Target, a response regulator receiver protein from Pirellulaceae: MFIDDDPVDQTLYQRMCDRSDEVESTVYFSYADEALEQLTAHPECRPDLIFLDMRIPRMSGLEFLQQIDALGADTTAKMNVIIATTSIHPDDKEAATAFSFVLDFVTKPISNEQLQRIIDELRRA

Starting nanobody (VHH): QLQLVESGGGLVQAGGSMRLSCAASRNVYRYAVGWHRQAPGKQRELVAKIIRGPIQYADSVKGRFTISRDNTKNTVYLQMNSLKVEDTAVYYCAARRVAENEPYWGQGTQVTVSS

Modelled complex:
Amino acid sequence: MFIDDDPVDQTLYQRMCDRSDEVESTVYFSYADEALEQLTAHPECRPDLIFLDMRIPRMSGLEFLQQIDALGADTTAKMNVIIATTSIHPDDKEAATAFSFVLDFVTKPISNEQLQRIIDELRRA
Amino acid sequence: QLQLVESGGGLVQAGGSMRLSCAASRNVYRYAVGWHRQAPGKQRELVAKIIRGPIQYADSVKGRFTISRDNTKNTVYLQMNSLKVEDTAVYYCAARRVAENEPYWGQGTQVTVSS
């Protein structure tokens, strides 16, 4: 799952994921509130990995993380969130690292090598 | 910044058991953590790795070795059963954030299996 309102980023992610044998499916949201609605309505279809841009309109990345945290520990234990942003500010990093399901941060643009490494690390044996 | 300290190595007879511990200087629940080993004259190889839930083992140790973690103690364990002479190596603890290129390594602990 990718939560990013930039159509250039979405297109880049789609091309990189289409080239990967390890990615079965992808879903793209320009707004975090729509992504949250899908996650809550379809708990059986939750993604293995979420890439979240912190700087998106309507619901912010931080508000999204707070709403995910409110789903409870049993739900969040199975979630893996990577923060993808153009600049990693110390305050944003500190706030997001309060959530155990936020695994790491990457600076956009994400390279194909970085994306494949993250996918490989989270791949089930 | 992250420091890893292995302990529990030593001499053991073939068929015996041993438990290695890796103490981390801070919590590592966001890290891919694992054990590698290096026998004399050989390349360092992955033994076991754990990332939150998924566990990966080298084929040579499946069914004999078990990795676990205790996040309240910032500690990673490797339980080694049915030890063989070919398990003799220096065992290293490793931890890496999923987006980072290079892991943090411990100093290593010697495991020697005698016949």

The site spanned target residues T76 to I82, T97 to V106, and the last helix and tail, R117 to A125. The nanobody's R30 (CDR1), R52 (CDR2) and R97 (CDR3) hydrogen-bonded to exposed target backbone, while its K49 and R96 formed salt bridges with target E121. Numbering is sequential along each chain and follows no antibody scheme.

All structures and outcomes here were computed, and none was measured. Each mutant was compared with the baseline, meaning the best design up to that point.

R30Q, Q56Y and N101V together were predicted to bind far better. In CDR1, Q30 kept arginine's hydrogen bonds to the backbone of target T97, F99 and V102, so these needed no positive charge. Y56 in CDR2 rested against target A125, which glutamine had only grazed. In CDR3, V101 gave up a hydrogen bond to target R117, and R97 lost its salt bridge to target D104. No single mutation could be credited, and all three entered the baseline.

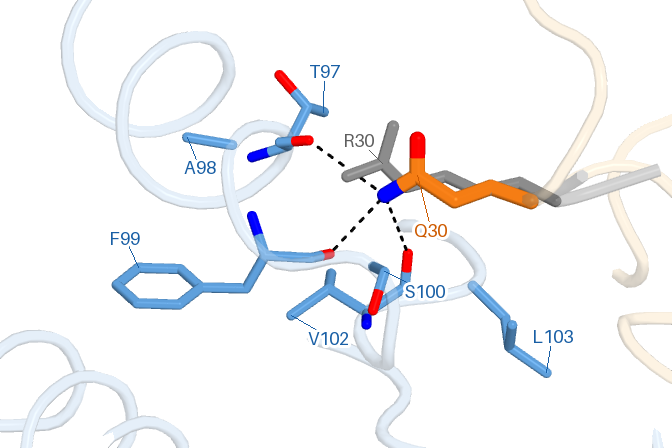
R30Q beside target T97, F99 and V102, with the old side chain gray, the new one orange and target residues blue. Throughout, dashed lines are the polar contacts of just the one model drawn; some don't hold up in repeat predictions, and the text doesn't count them.

G53S came out ahead in the prediction and was kept. This CDR2 glycine had no consistent partner, and serine only brushed target R124, so the contacts did not explain the gain. Serine may have made the loop less flexible.

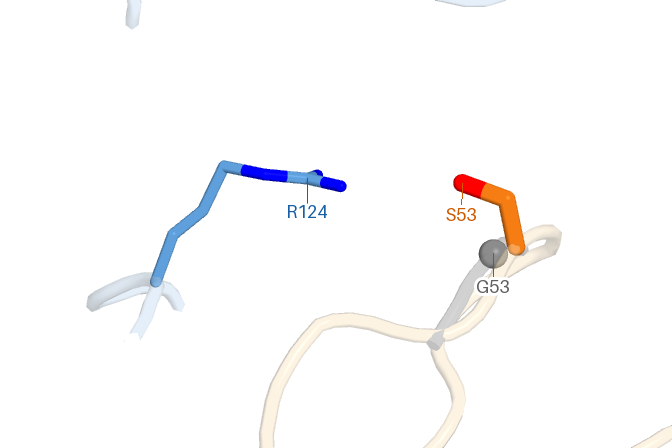
G53S with target R124.

I51R was predicted to bind far worse. In CDR2, isoleucine had lain against target L103 and L122, whereas arginine formed a salt bridge with target E121. That glutamate already had two cationic partners, so another was probably poor compensation for the lost hydrophobic packing.

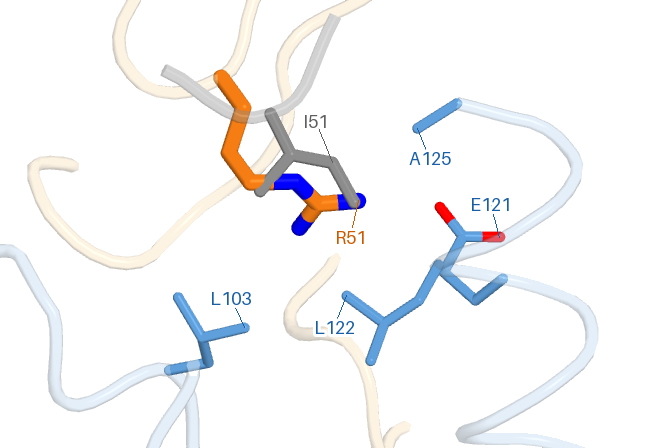
I51R among target L103, E121 and L122.

The mutant with I55L, Y56R and A99L fell far behind in the prediction. L55 kept its packing but lost a main-chain hydrogen bond to target A125, and R56 brought positive charge near target R123. In CDR3, L99 reached further than alanine, adding target V106 and Q114. The lost bond, the repulsion or the added bulk could each have been responsible.

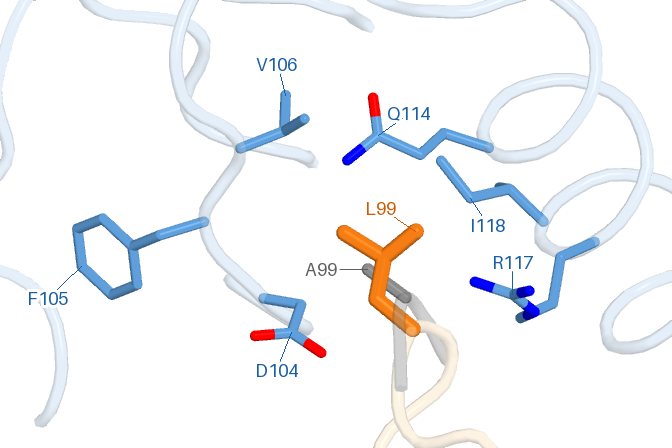
A99L with target D104, V106, Q114 and I118.

With Q30L, predicted binding was much worse, and the nanobody could not be placed reliably. Leucine's side chain cannot donate the hydrogen bonds that glutamine and arginine both made to the backbone of target T97, F99 and V102. That loop apparently needed a donor.

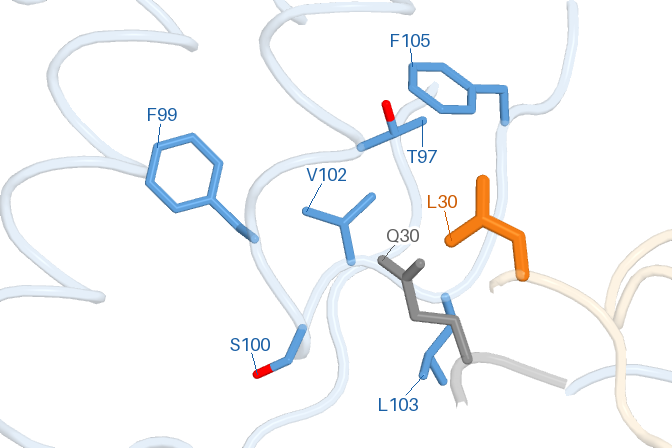
Q30L near target T97, F99 and V102.

Pairing A32S with I51V gave better predicted binding, and both joined the baseline. S32 in CDR1 kept alanine's contact with target E121 and added a hydrogen bond, a natural role for a hydroxyl beside a carboxylate. The shorter V51 let go of target L103 but stayed on L122. The new bond was a plausible benefit, though neither mutation was tested alone.

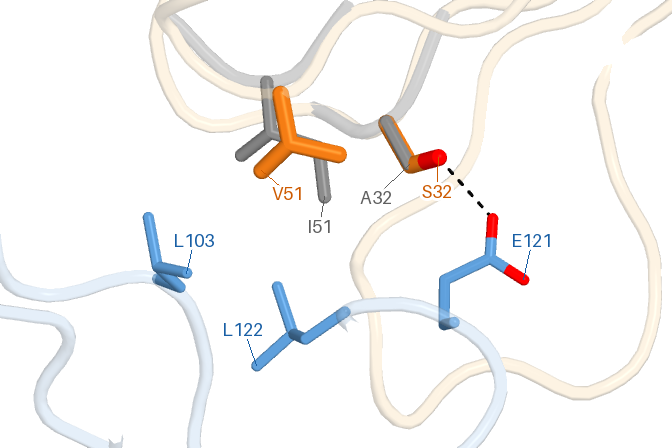
I51V and A32S with target L103, E121 and L122.

R96L came out about level in the prediction and was not kept. This CDR3 arginine had formed a salt bridge with target E121 while sitting near the like-charged target R117. Leucine simply leaned on the glutamate, so losing an attraction and a repulsion together may have evened out.

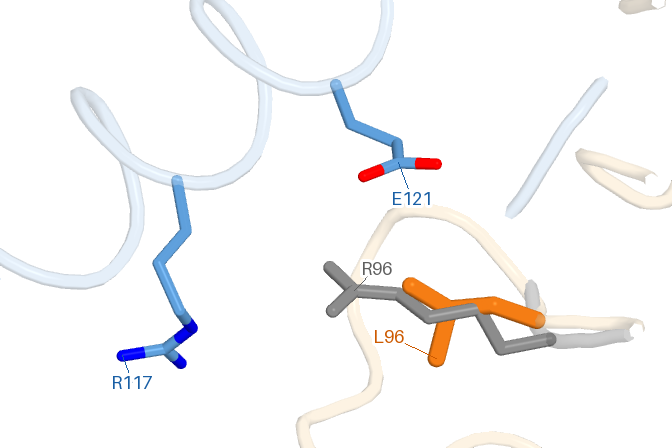
R96L beside target R117 and E121.

R97S was predicted to bind far worse, with no dependable arrangement of the complex. The CDR3 arginine had hydrogen-bonded to the backbone of target L103 and lain against D104. Serine was presumably too short to do either.

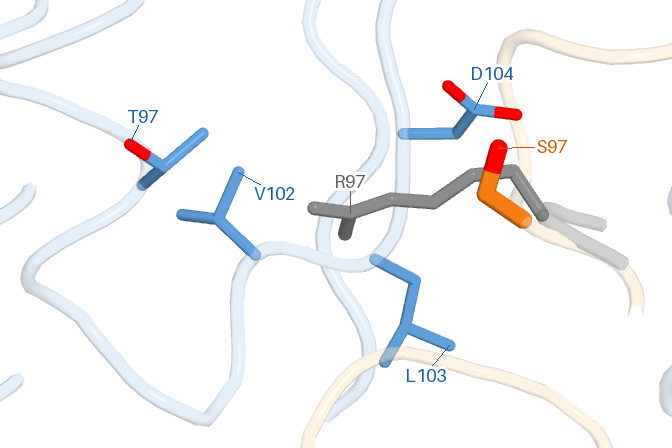
R97S overlaid on the baseline pose, near target L103 and D104.

Y56M with R97F came out far behind in the prediction, leaving the binding mode uncertain. Phenylalanine offered bulk at 97 but no side-chain donor for the backbone of target L103. Together with the serine result, this suggested a need for both reach and hydrogen bonding, although removing the tyrosine from target A125 may also have mattered.

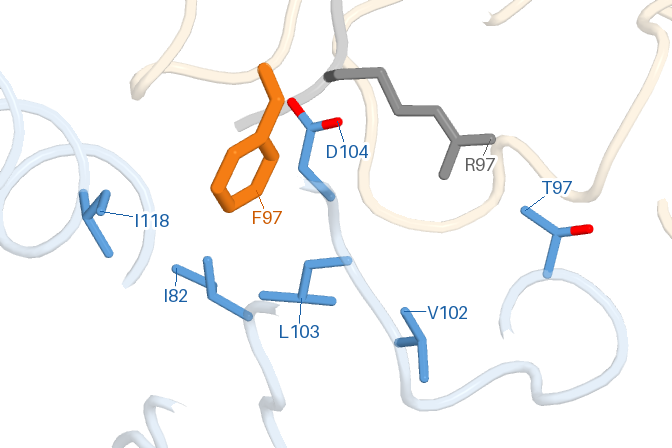
R97F with target V102, L103 and D104.

For V98N the prediction was much worse binding, and no trustworthy complex emerged. V98 in CDR3 had nestled among target L103, E121 and L122, with its backbone bonded to target D104. Asparagine is similar in size, so the likely cost was burying a polar amide against the leucines.

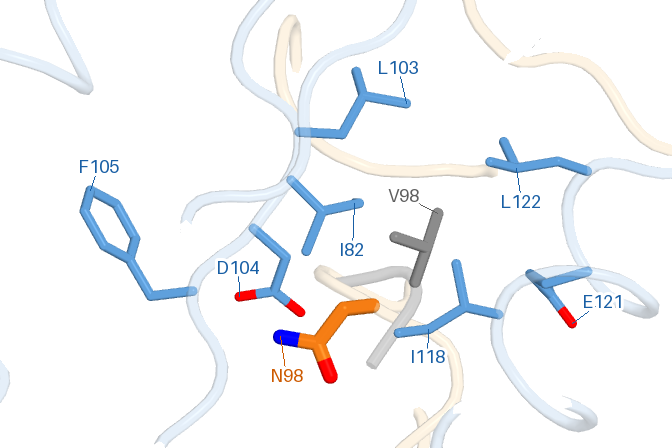
V98N overlaid on the baseline pose, among target L103, E121 and L122.

P54E put the design far behind in the prediction. The backbone of this CDR2 proline had hydrogen-bonded to target R124, whereas glutamate merely skimmed target L122. The neighbouring I55 also lost its hold on target L122, R124 and A125, suggesting that proline had shaped the loop to fit the tail.

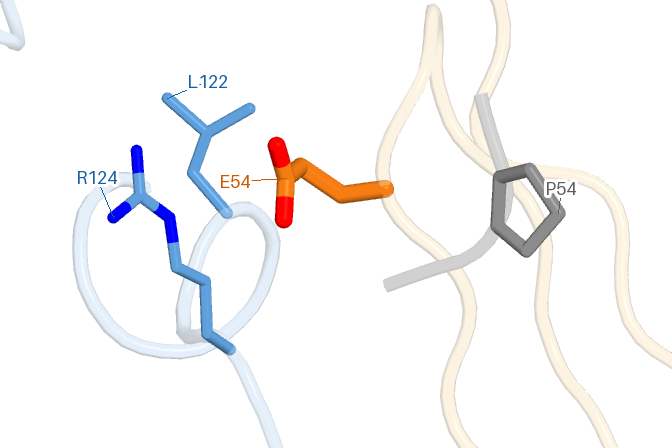
P54E next to target L122 and R124.

K49N and Y56V were predicted to bind far worse as a pair. K49 in CDR2 had held target E121 by a salt bridge and a hydrogen bond to its backbone, and the short, neutral asparagine made neither. V56 still touched the target's tail, but binder V51 and I55 came off target L122. Losing the lysine was a likely cause, though it was not isolated.

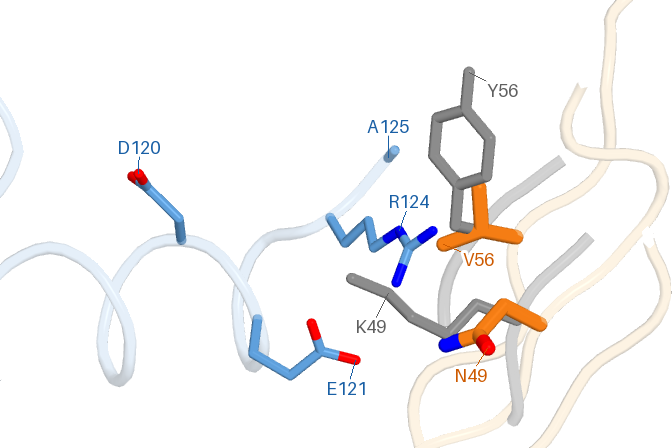
K49N and Y56V with target E121, R124 and A125.

Combining Y29F, S32L and Y56K made predicted binding much worse. F29 in CDR1 met target S100 just as tyrosine had. L32 still touched target E121 but could not hydrogen-bond to it, and K56 sat near the positive target R123. The latter two mutations looked the more costly, but their effects could not be separated.

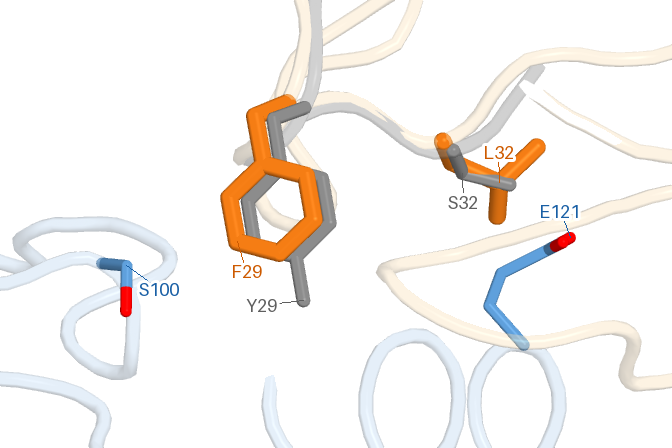
S32L and Y29F with target E121 and S100.

P54Y plus V98L came out behind in the prediction. Both side chains gained partners: Y54 hydrogen-bonded to target D48, and L98 extended to target I82 and I118. However, position 54 lost its backbone bond to target R124, and binder I55 no longer lay against target L122 and R124. The larger residues may have won their contacts at the expense of the existing fit.

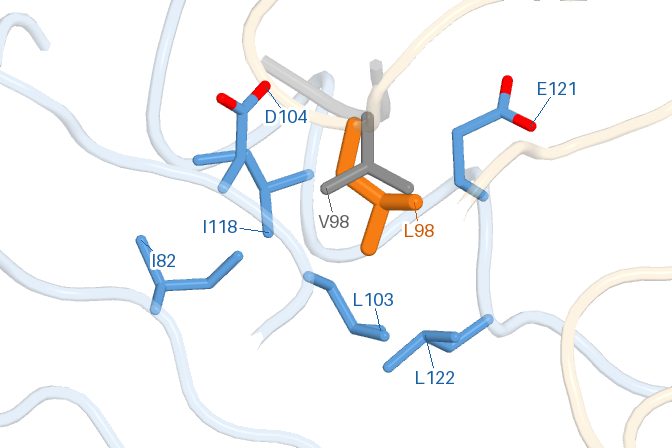
V98L among target I82, L103, I118 and L122.

The Y29M, S32T and A99L mutant was predicted to bind far worse. M29 touched target A77 instead of S100, T32 kept the hydrogen bond to target E121, and L99 again reached target V106 and Q114. Meanwhile, binder K49 and R52 each lost a bond to target backbone. Extra bulk at 32 or 99 may have nudged CDR2 out of place.

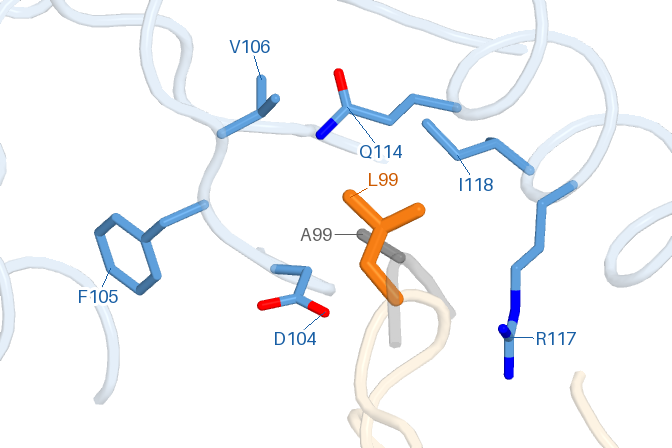
A99L beside target V106, Q114, R117 and I118.

Q30Y, K49Y and Y56W together landed far behind in the prediction, without a convincing placement on the target. Aromatic rings replaced both the amide that had bonded to the loop around target F99 and the charge paired with target E121. Either loss could have been enough, and the effect of tryptophan near target A125 remained unknown.

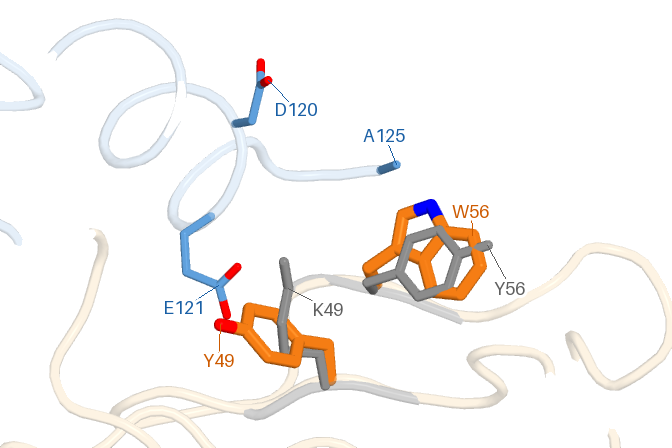
K49Y and Y56W overlaid on the baseline pose, near target E121 and A125.

V98N with A99S was predicted to bind much worse, and its position on the target was unresolved. Asparagine had already done this alone, so the mutant said little about serine, except that it offered no rescue where alanine had touched target D104 and I118.

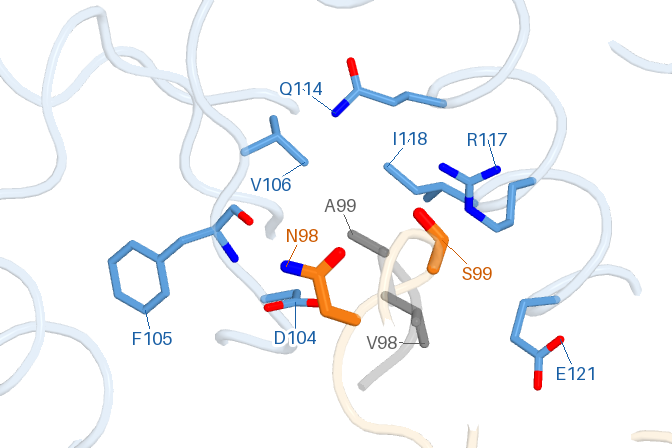
V98N and A99S overlaid on the baseline pose, with target D104, I118 and E121.

R52Y, Y57L and V98K came out far behind in the prediction, with no reliable complex to inspect. R52 had hydrogen-bonded to target N80 and the backbone of T76 and M79, a network tyrosine was unlikely to reproduce. K98 put a charge where valine had met the target's leucines, while Y57 had had little contact to lose. The blame could not be divided.

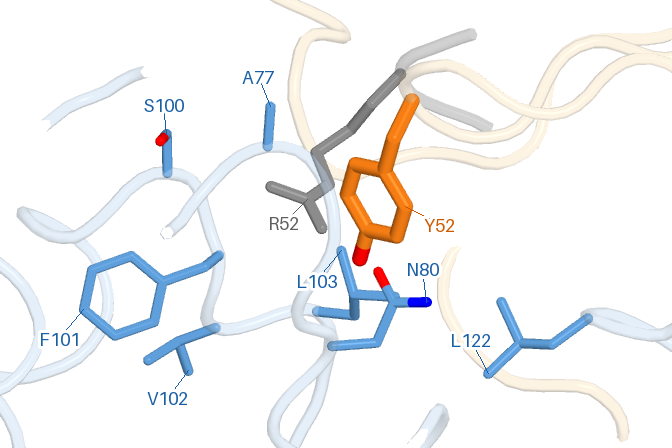
R52Y overlaid on the baseline pose, near target N80, F101 and L103.

A99K was predicted to bind far worse and yielded no well-defined binding mode. Alanine had sat against target D104 and I118, its backbone bonded to target D104 and R117. A long, positive side chain probably crowded this close approach, and may have been repelled by that arginine.

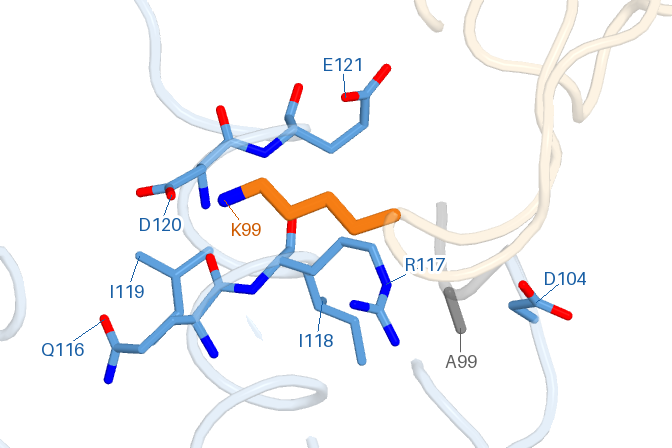
A99K with target D104, R117 and I118.

The best design overall carried R30Q, A32S, I51V, G53S, Q56Y and N101V. It was predicted to bind far better than the start, with a confidently modelled interface.

Its sequence: QLQLVESGGGLVQAGGSMRLSCAASRNVYQYSVGWHRQAPGKQRELVAKIVRSPIYYADSVKGRFTISRDNTKNTVYLQMNSLKVEDTAVYYCAARRVAEVEPYWGQGTQVTVSS

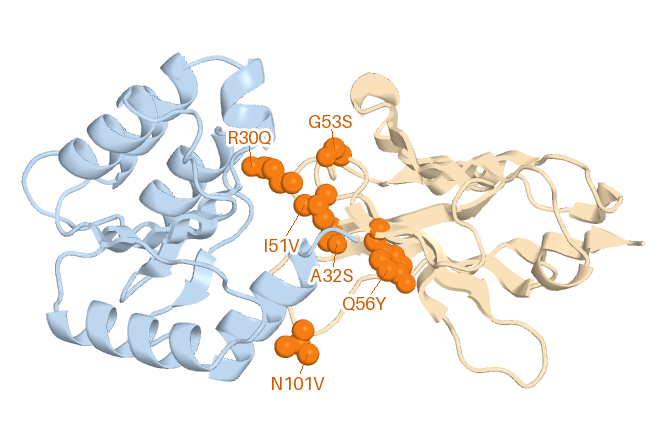
The whole final complex, with the target pale blue, the binder pale orange and side chains that differ from the start as orange spheres.

Against this target, the predictions favored hydrogen-bond donors facing exposed backbone: binder Q30 for target T97, F99 and V102, binder R97 for target L103, and probably binder R52 for target T76 and M79. Around target E121 they favored the binder's positive K49 and small, polar S32, though both were changed only in combinations. The charge on binder R96 was dispensable.

They also favored compact hydrophobic residues on the binder, with V51 and V98 at the target's L103/L122 patch and A99 against target I118. Along the target's tail, the preferred CDR2 run was S53, P54, I55 and Y56.

The changes to avoid on the binder were charge at 51, 54 or 99, a polar group at 98, and loss of a long donor at 30 or 97. Less certainly, the predictions disfavored extra bulk at 99 and a positive residue at 56, next to target R123.